Fitting a minibinder to a DUF7572 domain-containing protein

An exposed protein surface that mixes oily side chains, charges and open backbone poses a chemical problem: a binder has to cover the nonpolar groups while replacing the hydrogen bonds that the polar ones made with water. Here that surface belonged to a DUF7572 domain-containing protein, and the binder was an 86-residue minibinder. All structures and binding effects were computed from modelled interfaces rather than measured.

Target sequence: MAYAELLDTDMSTWCPITLHYKVTDGDQVSYLAVTRVSFVTATGRVEAFACDETGLATSLAPVWAIDGDVGHNDALVAAGYTVS

Starting binder sequence: GRRMLMLVVIIFLLKSGRIVEREYVDDVDVEKLSEDTFRVTIPARKIEIILERDDDDKFIPIYSKATYDGEPDVEVIGLGAVPVRQ

This is the structural model for those sequences.
């Protein structure tokens, strides 16, 4: 079971629409940078990128994407994480 | 503001009503104006966007100044971005 925890990384100064999460799955630790692509209309998308412990993305391809005008935590739940 | 390399998704609404999505990695200047308000500038494209955080932790473009492919006064209606390790 993968758990996602929001980190207090200063992502909002550098990228205000993106939040930094620590993912724990058993003994494995990884990090996600999760960005909300919101439309003024109803359609939106949340994309997650593998990143390091400082919040810098390490790949240009998203790990997952969730269509919809949903928040970061709701997108993580839809992608299969438990948010703590 | 401070410049950084970013993976950026920008959604434009043209005066014709057509929606255009643009993705790129570029130098972006992000300035925190208040706890809930940010200015995003992409100097190479002459794009300026003011983002405001709502109660649902969603960042909404509330002002934009942009030109797309020679069309002035194009509205930015969506933005996604992450900083990138070089």
């Amino acid at each position: 079971m993968a758990y996602a925890e929001l980190l207090d990384t200063d992502m909002s100064t550098w990228c205000p629409i993106t939040l930094h999460y620590k993912v724990t799955d058993g003994d494995q630790v990884s990090y996600l940078a999760v960005t909300r692509v919101s439309f003024v209309t109803a359609t939106g998308r949340v994309e997650a990128f593998a990143c390091d412990e400082t919040g810098l993305a390490t790949s240009l391809a998203p790990v997952w994407a969730i269509d919809g005008d949903v928040g970061h935590n709701d997108a993580l739940v839809a992608a299969g994480y438990t948010v703590s | 503001g401070r410049r950084m390399l970013m993976l950026v998704v920008i959604i434009f609404l043209l005066k014709s009503g057509r929606i255009v999505e643009r993705e790129y990695v570029d130098d972006v200047d992000v300035e925190k104006l208040s706890e809930d308000t940010f200015r995003v500038t992409i100097p190479a494209r002459k794009i300026e966007i003011i983002l405001e955080r709502d109660d649902d932790d969603k960042f909404i473009p509330i002002y934009s100044k942009a030109t797309y492919d020679g069309e002035p006064d194009v509205e930015v209606i969506g933005l996604g971005a992450v900083p990138v390790r070089q």

The first round made Leu51Ile in the binder's fourth strand, where leucine only grazed the target's Pro16 and Ile17. When it came to this mutation, predicted binding got worse, and the starting design was retained. The variant could not be placed reliably on the target, and such a light original contact does little to explain the loss.

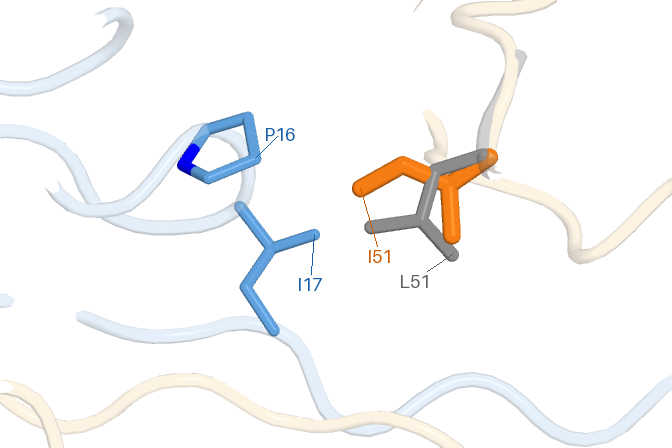
Leu51Ile laid onto the earlier design's pose, with the old side chain in gray, the new one in orange and target Pro16 and Ile17 in blue. Only one of the repeated predictions is pictured each time, with dashes for its possible hydrogen bonds; the description keeps to bonds found in a majority of the models.

Round two tried Val25Tyr in the second strand, where valine brushed the target's Leu60. The starting design was predicted to remain the better binder, so valine stayed. No dependable model of the complex emerged; a bulky phenol ring may have been hard to accommodate there.

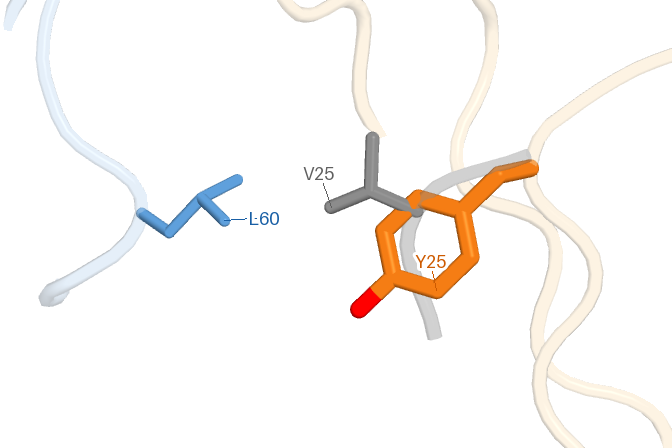
Val25Tyr beside target Leu60.

In round three, Val82Ala shortened a sixth-strand side chain that rested against the target's Thr18, Thr35 and Phe49. The modelled association was disfavored relative to the starting design, and the mutation was dropped. The variant's binding position was uncertain, but removing two methyl groups plausibly left that patch poorly covered.

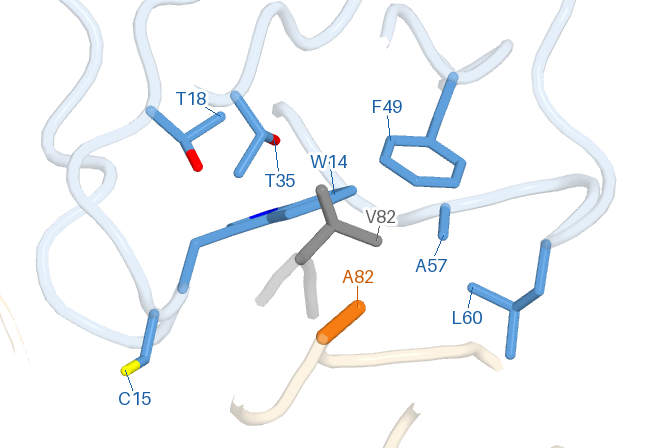
Val82Ala among target residues including Thr18, Thr35 and Phe49.

Round four introduced Arg2Trp in the first strand, where arginine had no lasting contact with the target. Swapped into the starting design, the mutation impaired predicted binding and was set aside. With no trustworthy arrangement of the complex to inspect, the contacts offer no explanation.

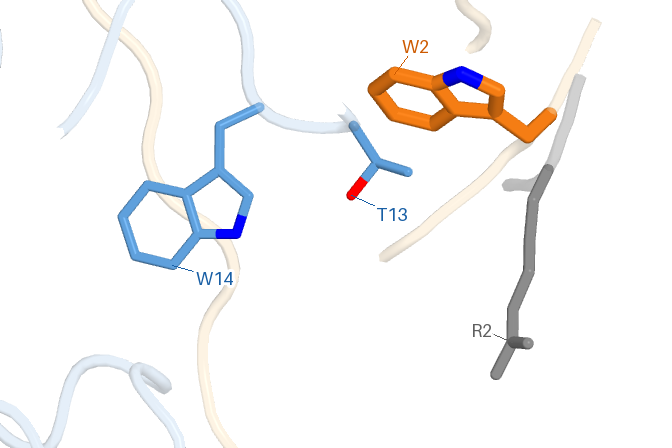
Arg2Trp with target Thr13 and Trp14.

Round five made Met6Val in the same strand, replacing a methionine that lay against the target's Cys15. Predicted binding went up sharply, and this variant became the best design so far. Valine made no persistent target contact in this model, so direct packing does not explain the gain. Its compact, strand-favoring side chain may have let the neighboring surfaces settle together.

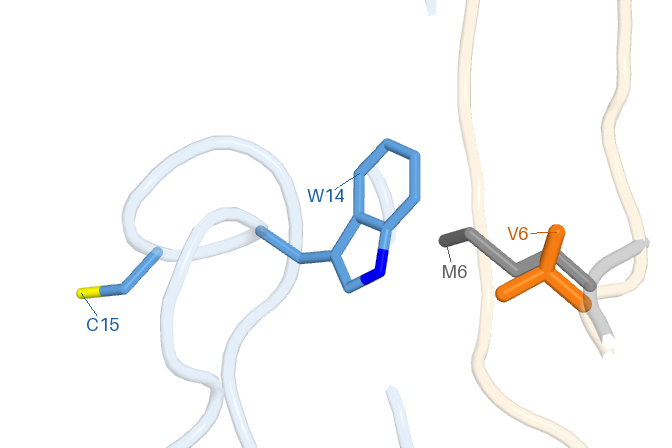
Met6Val with target Trp14 and Cys15.

Round six combined Met4Leu + Gly78Leu. The binder's Met4 touched target Trp14, while its Gly78 formed a backbone-to-backbone hydrogen bond with target Ser38. With this pair, predicted binding got much worse, and neither mutation was kept. The complex could not be modelled with confidence. Adding a side chain at the glycine might have crowded the paired strands, although the effects of the two mutations cannot be separated.

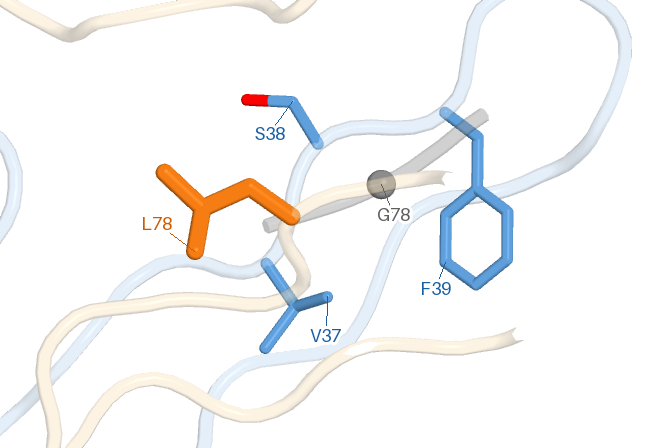
Gly78Leu laid onto the earlier design's pose, with target Val37, Ser38 and Phe39.

Round seven paired Glu23Asp + Leu79Phe. The glutamate had no regular target partner at this stage, and the leucine only skimmed target Ile17, Arg36, Val37 and Ser38. The variant was predicted to outperform the best design so far, and both mutations were carried forward. Binder Asp23 still lacked a partner, but Phe79 packed against target Trp14 and Ile17 and made a backbone hydrogen bond with target Ser38. Binder Arg85 also gained packing against target Asp52. The broad aromatic ring is a plausible contributor, though neither mutation was tested alone.

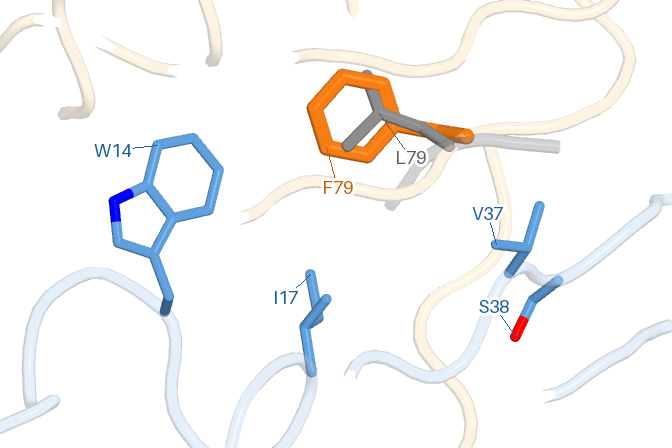
Leu79Phe with target Trp14, Ile17, Val37 and Ser38.

Round eight tested Val30Gln + Val84Ile. Binder Val30 lay against target Thr13 and Trp14, and Val84, in a binder loop, against target Leu60. The computed association was about on par with the best design so far, which was retained. The glutamine touched target Trp14 and hydrogen-bonded to its backbone, while the isoleucine reached target Ala57 as well as Leu60. Trp14 also gained packing and a hydrogen bond from binder Arg2, but lost packing from binder Phe79 and Ala81. The gains and losses may have cancelled.

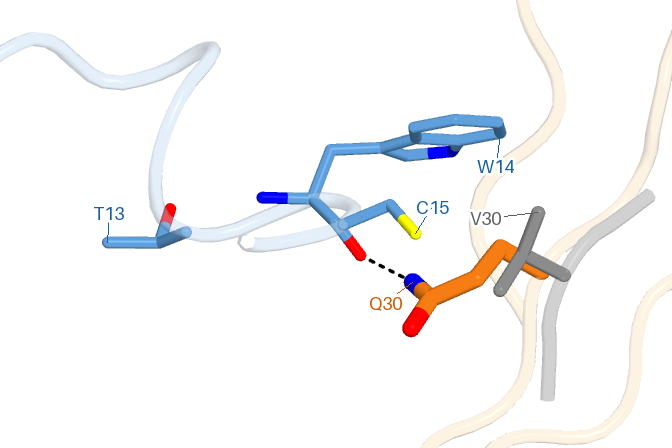
Val30Gln with target Thr13, Trp14 and Cys15.

In round nine, Phe79Thr replaced the residue whose ring met target Trp14 and Ile17 and whose backbone paired with target Ser38. The swap severely impaired predicted binding, so phenylalanine stayed. No reliable binding geometry was found. Threonine offers the same backbone groups, which suggests that its small, polar side chain was the difficulty.

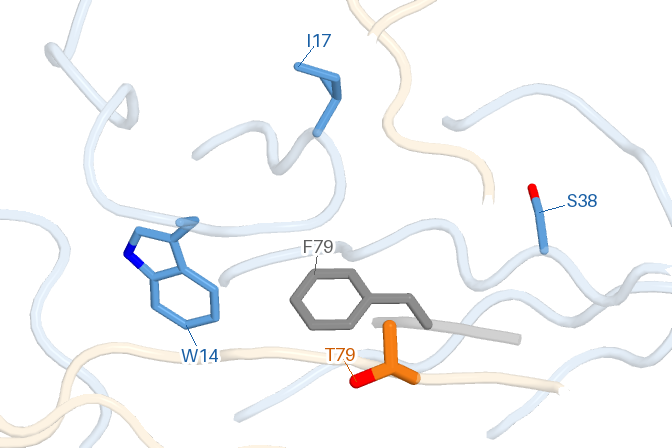
Phe79Thr with target Trp14, Ile17 and Ser38.

Round ten made Val28Thr in the second strand, exchanging a methyl for a hydroxyl on a side chain that touched target Trp14. Predicted binding went up, and the variant became the best design so far. Threonine kept the tryptophan contact, and binder Phe38 reached target Ile17. Meanwhile, binder Met4, Ile60 and Phe79 lost their packing against target Trp14, Val40 and Ile17, respectively. These shifts do not clearly explain the gain, though a similarly shaped but more polar residue may suit a partly exposed position.

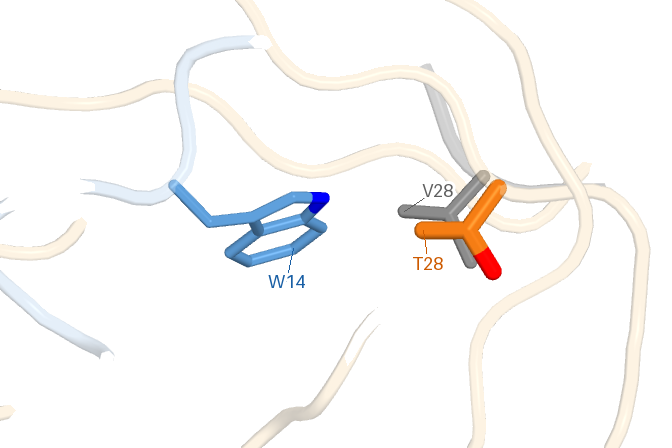
Val28Thr beside target Trp14.

Round eleven combined Ile77Val + Val82Ser in the sixth strand. The isoleucine's backbone was hydrogen-bonded to that of target Val40, and the valine sat against target Thr18, Phe49 and Ala57. Here, predicted binding got far worse, and both mutations were discarded. The variant had no well-defined placement. Serine may have been too small and polar for that patch, consistent with the alanine result, but Ile77Val could also have contributed.

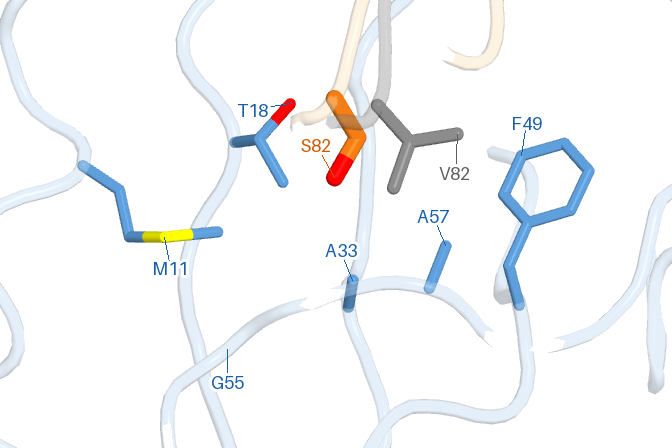
Val82Ser among target residues including Thr18, Phe49 and Ala57.

Round twelve tried Phe59Val + Tyr68Leu. The phenylalanine, in the fifth strand, covered target Pro16 and Ile17, while the loop tyrosine made no sustained target contact. The best design so far was predicted to be much the better binder and was kept. The new valine touched Ile17 but no longer Pro16, and binder Phe38, Val40 and Lys58 lost their packing against target Ile17, Trp14 and Ser38, respectively. Aromatic rings often stack well on proline, so losing this one is a plausible cause, although the loop mutation cannot be excluded.

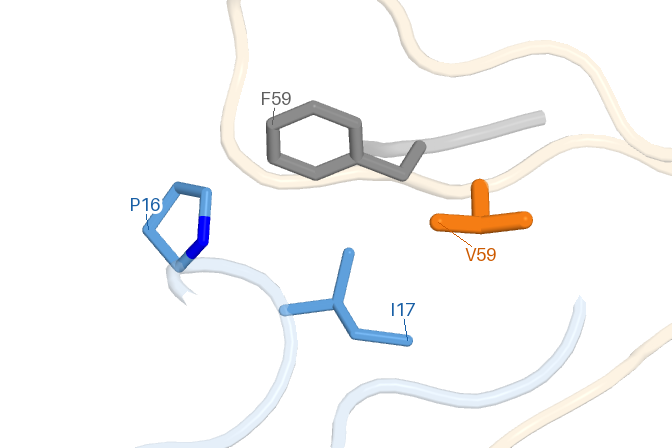
Phe59Val with target Pro16 and Ile17.

In round thirteen, Val6Ile added a carbon to a side chain that by then touched target Trp14. The modelled association was strongly disfavored relative to the best design so far, and valine stayed. Isoleucine still met Trp14, as did binder Met4, but binder Thr28 and Val40 lost contact with it, and binder Phe38 left target Ile17. A little extra bulk apparently disturbed the surrounding fit.

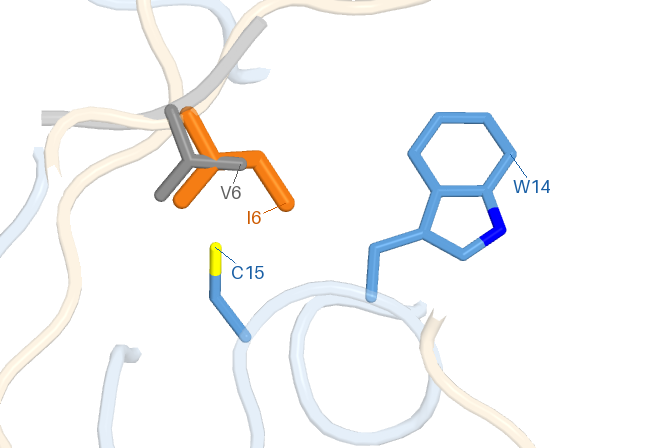
Val6Ile with target Trp14 and Cys15.

Round fourteen made Val6Leu, replacing the same valine against target Trp14. Swapped into the best design so far, leucine impaired predicted binding and was not kept. It had no stable target contact. Binder Met4 gained packing on target Trp14 and binder Phe79 on target Ile17, but Trp14 lost binder Thr28 and Pro83, and Ile17 lost binder Phe38. Since methionine, isoleucine and leucine all ranked below valine, limited room is a likelier explanation than branching alone.

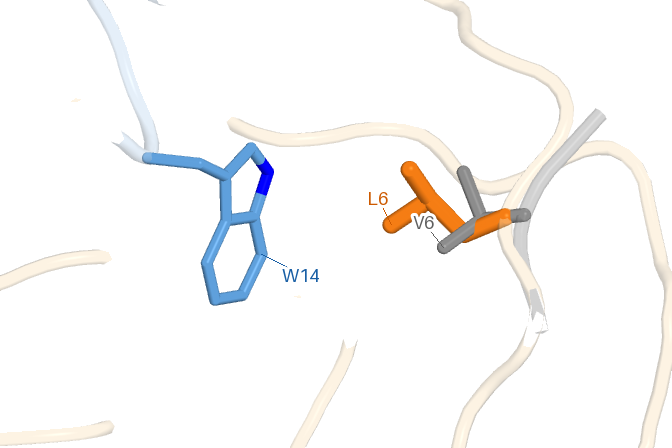
Val6Leu beside target Trp14.

Round fifteen tested Phe79Ile, where phenylalanine leaned on target Trp14 and shared a backbone hydrogen bond with target Ser38. Predicted binding went down steeply, and the mutation was rejected. Isoleucine made only glancing contact with target Ile17, Arg36, Val37 and Ser38. Binder Val9, Phe38 and Lys58 lost packing on target Val37, Ile17 and Ser38, respectively, and the lysine came close to the like charge of target Arg36. Taken with leucine and threonine, this suggests that the position needs a ring's reach and flat face, beyond simple hydrophobicity.

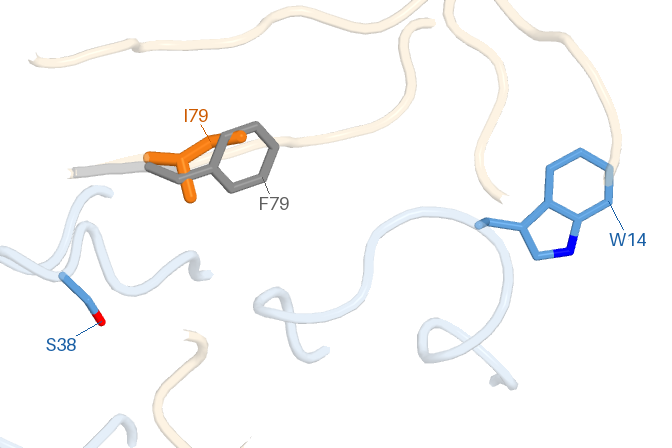
Phe79Ile with target Trp14 and Ser38.

In round sixteen, Val82Asn put an amide where valine nestled against target Thr18, Phe49 and Ala57. When it came to this mutation, predicted binding got much worse, and valine was retained. No convincing bound arrangement emerged. Together with the alanine and serine variants, this suggests that the patch needs filling with nonpolar carbon, since burying an amide without hydrogen-bond partners is costly.

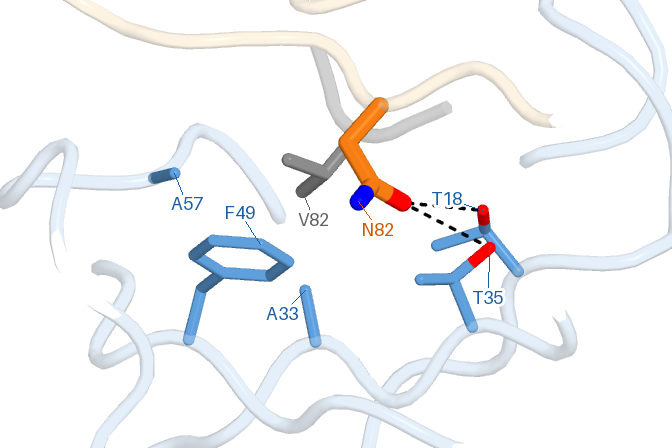
Val82Asn among target residues including Thr18, Thr35, Phe49 and Ala57.

The best design overall was the one from round ten, carrying Met6Val + Glu23Asp + Val28Thr + Leu79Phe. It ranked far above the start in predicted binding, and its interface was modelled with confidence.

Final binder sequence: GRRMLVLVVIIFLLKSGRIVERDYVDDTDVEKLSEDTFRVTIPARKIEIILERDDDDKFIPIYSKATYDGEPDVEVIGFGAVPVRQ

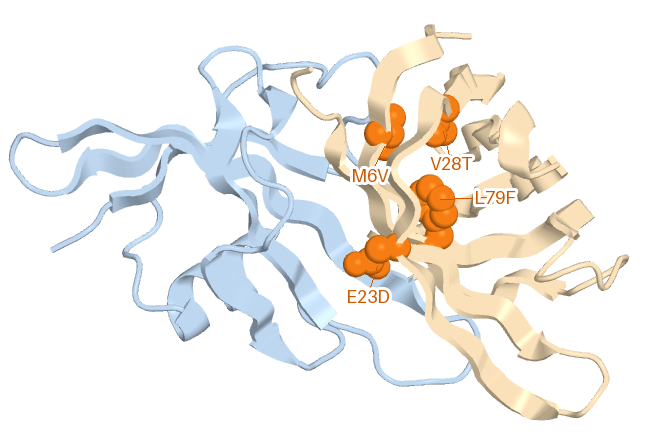
The whole final complex, with the target in pale blue, the binder in pale orange and the side chains that differ from the start as orange spheres.

The predictions favor a binder whose sixth strand and following loop lie along the target, with the backbones of binder Ile77, Phe79, Pro83 and Arg85 hydrogen-bonded to those of target Val40, Ser38 and Ala57. Salt bridges from binder Glu21, Lys58 and Arg85 to target Arg45, Asp69 and Asp52, respectively, accompanied this pairing, though their importance was not tested.

For the binder's side chains, the predictions favor an aromatic ring at position 79, a compact valine at 6 and threonine at 28, all gathered around target Trp14. They also favor nonpolar valine at 82 against target Thr18 and Phe49 and, less certainly, phenylalanine at 59 over target Pro16 and glycine at 78. They argue against larger side chains at binder position 6, non-aromatic ones at 79, and smaller or polar ones at 82, as well as tryptophan at 2, tyrosine at 25 and isoleucine at 51.